The surface that this nanobody covers on a polyketide cyclase from Actinokineospora has two parts: a helical stretch bearing hydrophobic side chains and arginines, and a set of strands and loops where nonpolar residues mix with polar and charged ones. All structures and binding outcomes described here are computed predictions, not measurements.

Target sequence: MPAVPTHSATRFVPAPVGAVWPVVSEASRLPDWCSFADRVDVVSGSGVGQLRLARALLDGGRRQEVDQEVVEFEPGARVAWRQLAERVEDAPAPVRATGVVFRVVLAPEGDGTRVRFETSRTPVGLGNLLALHLFGGPRLTRTLDESLVRLTRSLA

Starting nanobody: EVQLVESGGGLVQPGGSLTLSCAASGSTLSNYDVAWYRQAPGKKRELVAGISNRGSTEYMDSVKGRFTISRDNAKNSVYLQMNSLRAEDTAVYYCAAFEFTLNFNYFEYWGQGTLVTVSS

Computed backbone of the complex, before any changes:
């Protein structure tokens, strides 16, 4: 299966790394800026290996949950997490892609921070590749950029 | 969950035009990406045109300039305007809607199809 390319957005955030890092690295802070999660709780652990539970509502109030695991954690510099099992109304959701990773990379720039938010994944099946390429990719790109806009606002 | 019903198919001569409609019920389409697919007898189903929830469109090469996909969220509907029809456009046309999740996974919903026959 060919991989979907890495999708990313990059923005300058007019806040020092020390102010940005807690917002992007702490599970409970993800909903403050990530436009695709309503709540994220720590299940166990810290740093690499931390397990998290993300929650959101779909149309009609259907409950959605995604298990997450932190796989990169370099304070002040980078954090990445895998998206694992997904459930909707307590039933497993269809699996359209595997190896789903989100990553935030920070670099100091003047008095602020250059923030890159990126994701990658591997589609399952050729039909999934077409839907993910046509619609999923543009949604990912927009969502990554919108999240960085929200991050900027939350720190202003 | 969303239910989709296609309409507007029929018999048309080459060079003619048809407008297909995809009407949704049970949920609003405003957050869904929608695509038209077609399947000719003995062939695999193929993507014809797609429109995102934000209105961005894509077309297969063979229909560019002849077909136009559009959405009207107030009417909870998506349309496929088909102009300059050719015999090779003969197929059952299906509307599909894609509901993306937090994990950027998706549920897919399909209509029953509407037949388009292009014949002299």
């Amino acid at each position: 299966m060919p991989a979907v390319p890495t999708h990313s957005a990059t923005r300058f955030v007019p806040a020092p790394v020390g102010a940005v890092w807690p917002v992007v690295s702490e599970a409970s802070r993800l909903p403050d800026w990530c436009s695709f999660a309503d709540r994220v709780d720590v299940v166990s652990g810290s740093g690499v290996g931390q397990l998290r539970l993300a929650r959101a509502l779909l149309d009609g109030g259907r409950r959605q949950e995604v298990d997450q695991e932190v796989v990169e954690f370099e304070p002040g510099a980078r954090v990445a997490w895998r998206q694992l099992a997904e459930r909707v109304e307590d039933a497993p959701a269809p699996v359209r892609a595997t190896g789903v990773v989100f990553r935030v990379v920070l670099a100091p720039e003047g008095d602020g921070t250059r923030v890159r938010f990126e994701t990658s994944r591997t589609p399952v099946g050729l039909g999934n590749l077409l839907a993910l390429h046509l619609f999923g990719g543009p949604r990912l790109t927009r969502t990554l950029d919108e999240s960085l806009v929200r991050l900027t606002r939350s720190l202003a | 969950e969303v239910q989709l019903v296609e309409s507007g198919g029929g018999l048309v001569q080459p060079g003619g035009s048809l407008t297909l409609s995809c009407a949704a019920s049970g949920s609003t389409l405003s957050n869904y990406d929608v695509a038209w697919y077609r399947q000719a007898p003995g062939k695999k189903r193929e993507l014809v045109a797609g429109i995102s929830n934000r209105g961005s469109t894509e077309y297969m090469d063979s229909v560019k300039g002849r077909f136009t996909i559009s959405r009207d969220n107030a009417k909870n509907s998506v349309y496929l305007q088909m102009n300059s029809l050719r015999a090779e456009d003969t197929a059952v046309y299906y509307c599909a809607a894609f509901e993306f999740t937090l994990n950027f996974n998706y549920f897919e919903y399909w209509g029953q199809g509407t037949l388009v026959t292009v014949s002299s």

Numbering is sequential along each chain and follows no antibody scheme. Each candidate carries substitutions in the nanobody and is compared with the reference, the best design so far, which is initially the starting sequence.

The first candidate, N105I in CDR3, has weaker predicted binding. Asn105 hydrogen-bonds to the backbone of target Pro94 and Arg96, whereas isoleucine only rests against them. This target loop appears to prefer a polar partner.

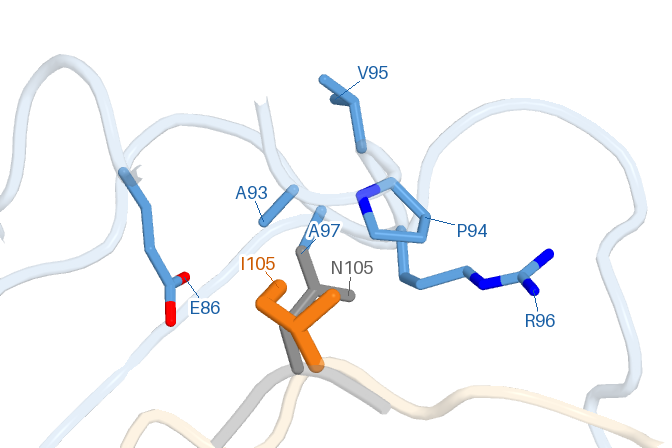
N105I beside target Pro94 and Arg96, with the old side chain gray, the new one orange and target residues blue. In every panel, a dashed line is a polar contact in that particular model; a bond that most other predictions lack is treated as absent in the text.

With N31D/N105F, predicted affinity decreases sharply. In the reference, Asn31 of CDR1 makes a backbone hydrogen bond with target Arg139, and Asn105 holds the target loop. The candidate cannot be placed reliably, so its contacts offer no explanation.

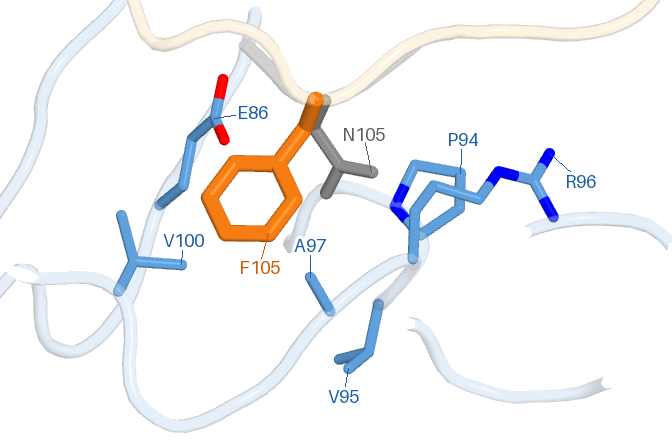
N105F with target Glu86, Pro94 and Arg96.

Y32K/T101E comes out behind in the prediction. Tyr32 of CDR1 only grazes the target, and lysine finds no stable partner. Thr101 of CDR3 touches target Leu58 and hydrogen-bonds to Glu86; glutamate bonds to target Gln64 instead and brings a negative charge near Glu86, a plausible source of repulsion.

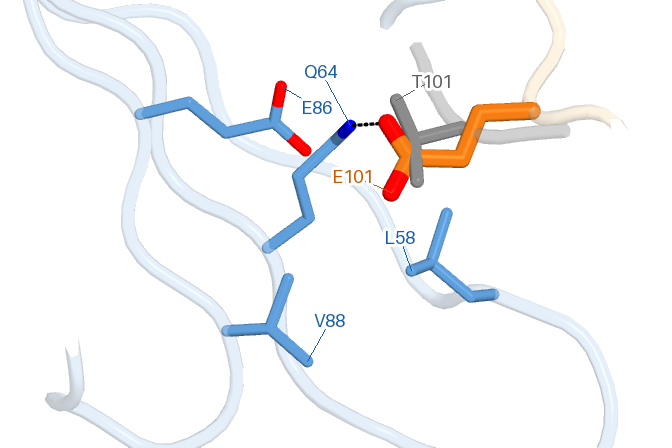
T101E among target Leu58, Gln64 and Glu86.

Predicted binding is much weaker for D33N/Y109R. Asp33 of CDR1 lies against target Phe135 and forms a salt bridge with Arg139, while Tyr109 of CDR3 merely brushes target Arg62. Neutral asparagine cannot keep that bridge, but without a dependable pose the cause remains uncertain.

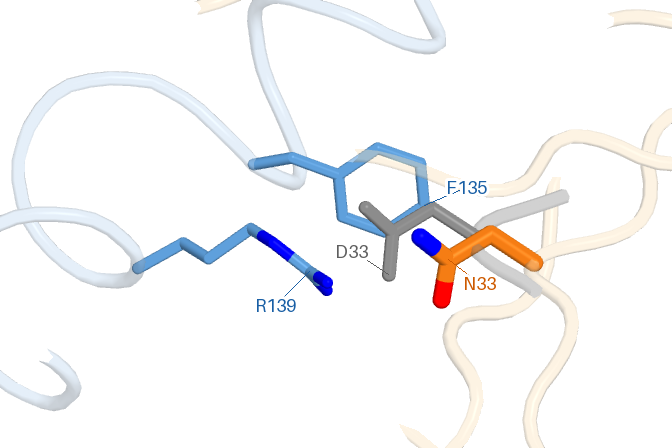
D33N beside target Phe135 and Arg139.

D33M/L102W lowers predicted affinity. Methionine retains contact with target Phe135 but gives up the Arg139 salt bridge. In CDR3, tryptophan still meets target Phe36 and Val66, as Leu102 does, but loses the backbone hydrogen bond with Gln64. Either loss could contribute.

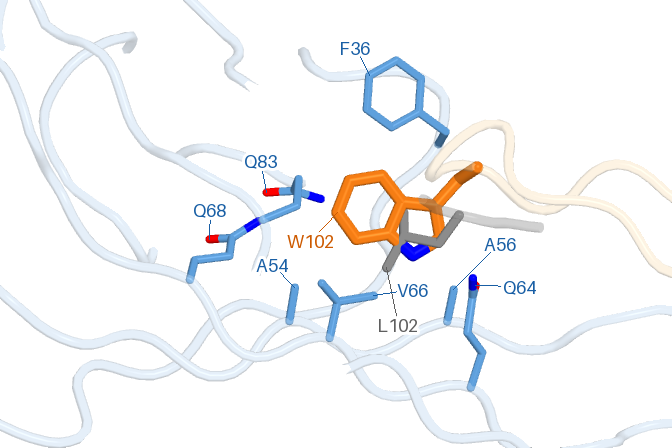
L102W among target Phe36, Gln64, Val66 and Gln83.

The candidate N105D/Y109E falls far behind in the prediction, and no trustworthy structure emerges. Aspartate lacks the amide with which Asn105 can donate hydrogen bonds to the target backbone, although its effect cannot be separated from that of the accompanying glutamate.

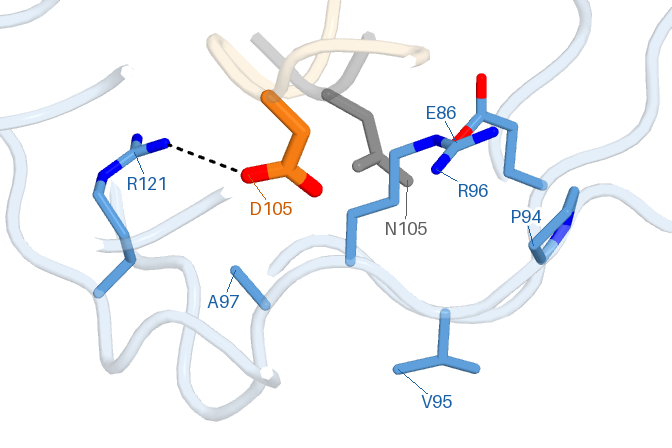
N105D near target Glu86, Pro94 and Arg96.

For G50T in CDR2, predicted binding is weaker. Gly50 scarcely reaches target Leu134 and Phe135. Threonine gains contact with Phe135, but binder Glu58 parts from target Leu134, suggesting that a side chain here disturbs its neighbours.

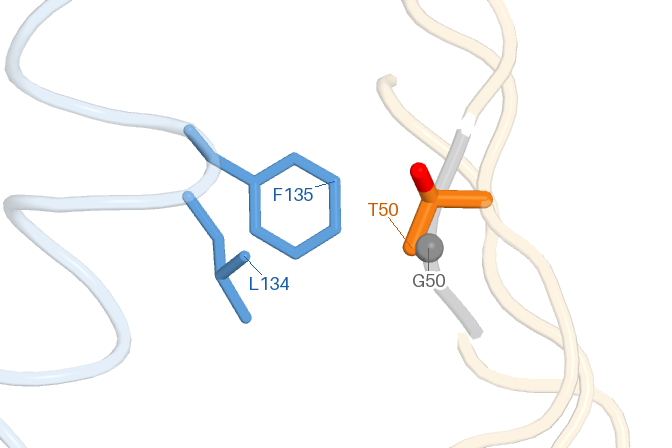
G50T beside target Leu134 and Phe135.

R54D, also in CDR2, leaves predicted affinity essentially unchanged and is not kept. Arg54 forms a salt bridge with target Glu146 while lying near the like-charged Arg142; aspartate pairs with Arg142 instead. One ion pair seems to stand in for the other.

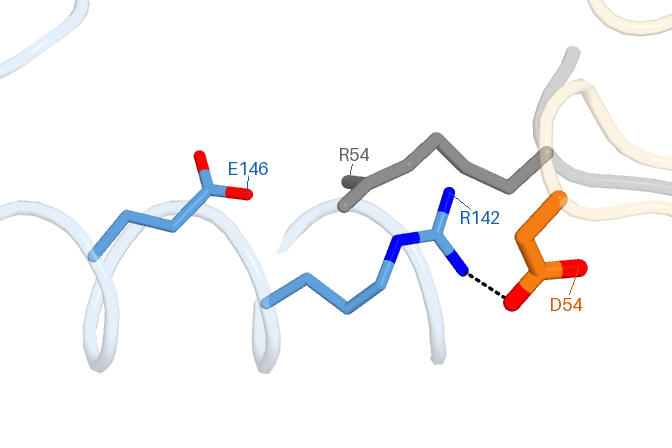
R54D with target Arg142 and Glu146.

N31S/N103D comes out about level in the prediction, so the reference stands. Ser31 hydrogen-bonds to target Asp59 in place of Arg139. In CDR3, Asp103 preserves the bonds of Asn103 to target Gln83 and Arg121 and adds a backbone bond with Glu86, a gain perhaps offset by repulsion between the two acids.

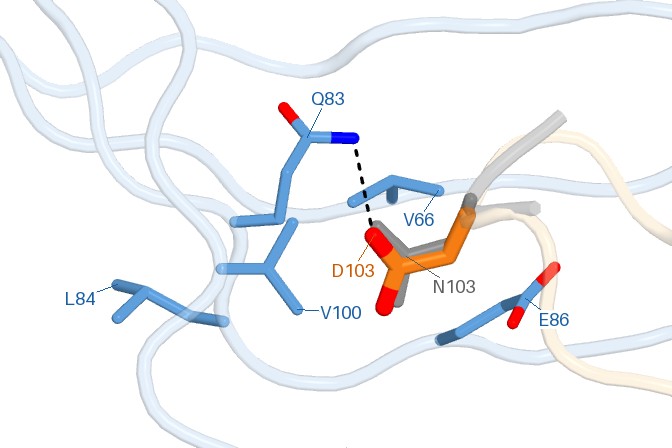
N103D near target Val66, Gln83 and Glu86.

Predicted affinity decreases with G50F. The new ring reaches target Phe135, but binder Asp33 loses contact with that residue, and binder Leu47 and Glu58 both lose target Leu134. The added bulk apparently costs more packing than it supplies.

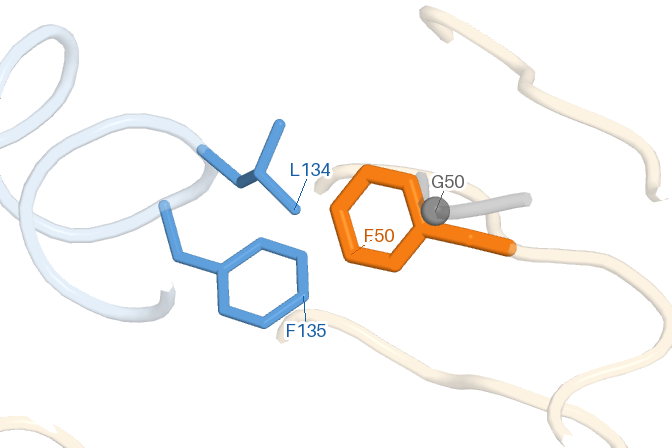
G50F beside target Leu134 and Phe135.

With F100W/L102R in CDR3, predicted binding is stronger, and this candidate becomes the reference. Trp100 keeps the contacts of phenylalanine with target Phe135, Gly136 and Arg139 and extends along the helix to Ala131 and Leu132. Arg102, like leucine, lies against target Phe36, but it also forms a salt bridge with Asp38 and hydrogen bonds to the backbone of Ser35 and Leu57. Arginine plausibly suits this mixed site because it has a nonpolar stem and a charged tip. Neither substitution is tested alone, so the gain belongs to the pair.

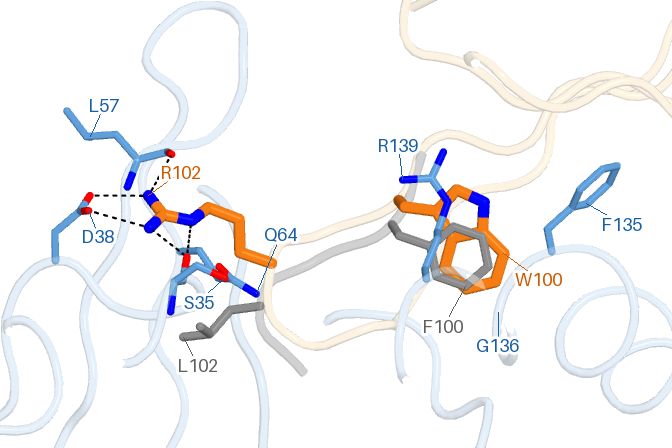
F100W/L102R with target Ser35, Asp38, Leu57, Phe135 and Arg139.

On that background, N103S/F104G increases predicted affinity and is carried forward. Asn103 hydrogen-bonds to target Gln83 and Glu86; serine bonds to Gln64 and Glu86 and makes a backbone bond with Arg121. Glycine surrenders the extensive packing of Phe104 against target Phe36, Phe102, Arg139, Leu140 and Thr143. The contacts do not readily explain a gain despite that loss, though a more flexible CDR3 may settle more comfortably.

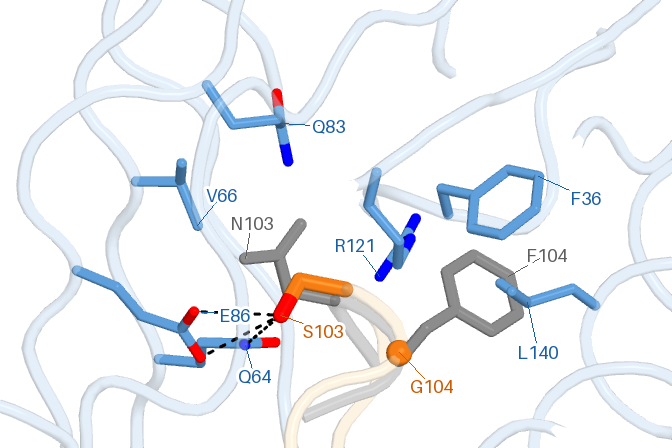
N103S/F104G among target Phe36, Gln64, Glu86, Arg121 and Leu140.

E58Y in CDR2 makes no appreciable difference to predicted binding and is not retained. Glutamate and tyrosine both lean on target Leu134, which suggests that this contact does not depend on charge.

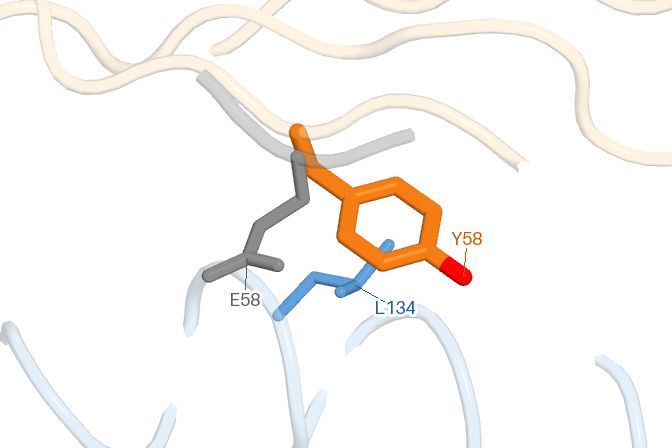
E58Y beside target Leu134.

F98Y in CDR3 comes out ahead in the prediction and joins the reference. Both rings sit against target Ala131 and Phe135, and no hydrogen bond to the target appears for the added hydroxyl. The contacts leave this improvement unexplained.

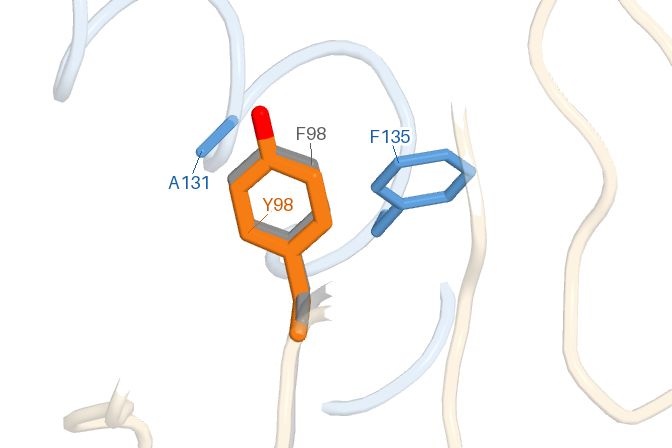
F98Y with target Ala131 and Phe135.

G50I weakens predicted binding. Isoleucine touches target Leu134 and Phe135, where glycine makes little contact, but binder Leu47 and Ala35 lose their respective contacts with those residues. As with threonine and phenylalanine, filling this space seems to displace existing packing.

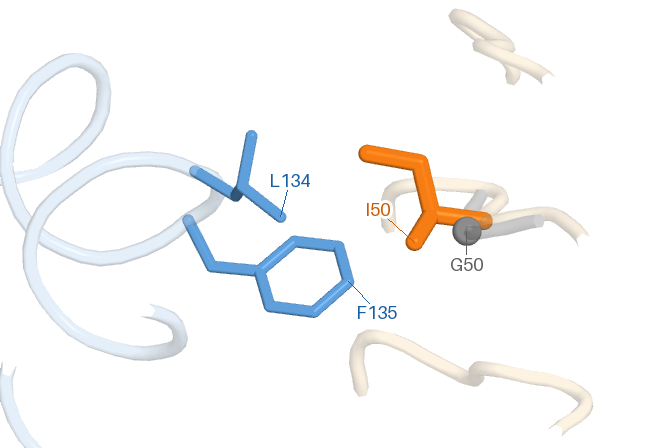
G50I beside target Leu134 and Phe135.

For D33F/G50V, predicted affinity drops steeply. Both new side chains meet target Phe135, but the salt bridge to Arg139 disappears and the nanobody shifts on the target. Binder Asn31 loses its backbone bond with Arg139, and binder Ala35 and Leu47 lose packing on the helix. Lost charge pairing and crowding may compound each other.

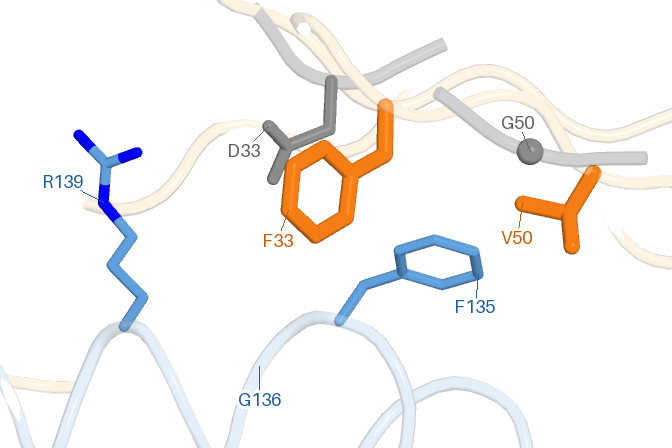
D33F/G50V near target Phe135, Gly136 and Arg139.

D33S/S52P trails the reference in the prediction. Proline in CDR2 makes fuller contact with target Phe135 than Ser52 does, while Ser33 stays against Phe135 but cannot form the Arg139 salt bridge. Every candidate lacking Asp33 fares worse, which points to that bridge, although each also carries a second substitution.

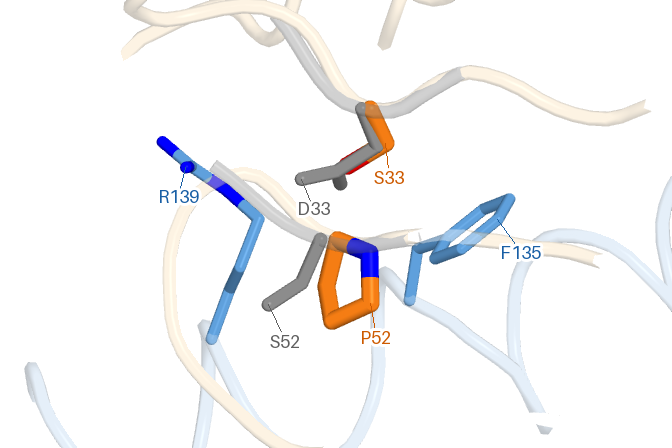
D33S/S52P with target Phe135 and Arg139.

The best design overall is F98Y/F100W/L102R/N103S/F104G, with all its substitutions in CDR3. Its predicted binding is much stronger than that of the starting nanobody, and its interface is modelled with confidence.

Final nanobody: EVQLVESGGGLVQPGGSLTLSCAASGSTLSNYDVAWYRQAPGKKRELVAGISNRGSTEYMDSVKGRFTISRDNAKNSVYLQMNSLRAEDTAVYYCAAYEWTRSGNYFEYWGQGTLVTVSS

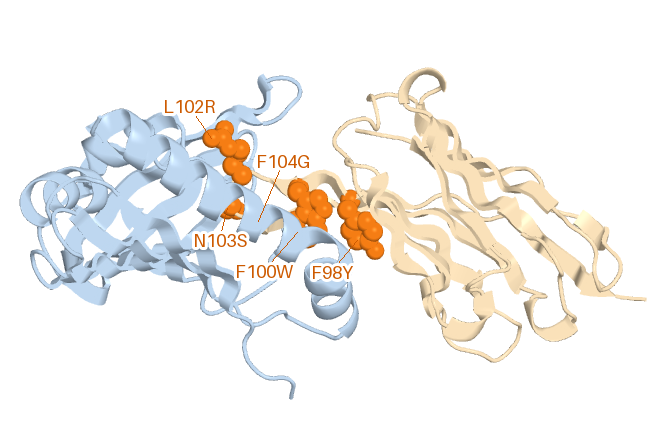
The whole final complex, with the target pale blue, the nanobody pale orange and side chains that differ from the start as orange spheres.

Against this target, the predictions favor a CDR3 that offers aromatic rings to the helix and polar groups to the strands and loops. Binder Tyr98 and Trp100 cover target Ala131 and Phe135, and Arg102 pairs with target Asp38. Neutral hydrogen-bonding side chains at binder positions 101, 103 and 105 engage target Gln64, Glu86 and the Pro94 backbone, with glycine at 104 favored in combination with Ser103. Binder Tyr106 and Phe107 add packing at target Arg96 and Pro94, while binder Asp33, Glu99 and Glu108 supply acidic partners for target Arg139, Arg62 and Arg96, respectively. Binder positions 54 and 58 tolerate the alternatives tried. The predictions argue against enlarging Gly50 or replacing Asn105 and, on the less direct evidence of paired substitutions, against removing Asp33 or placing an acid at position 101.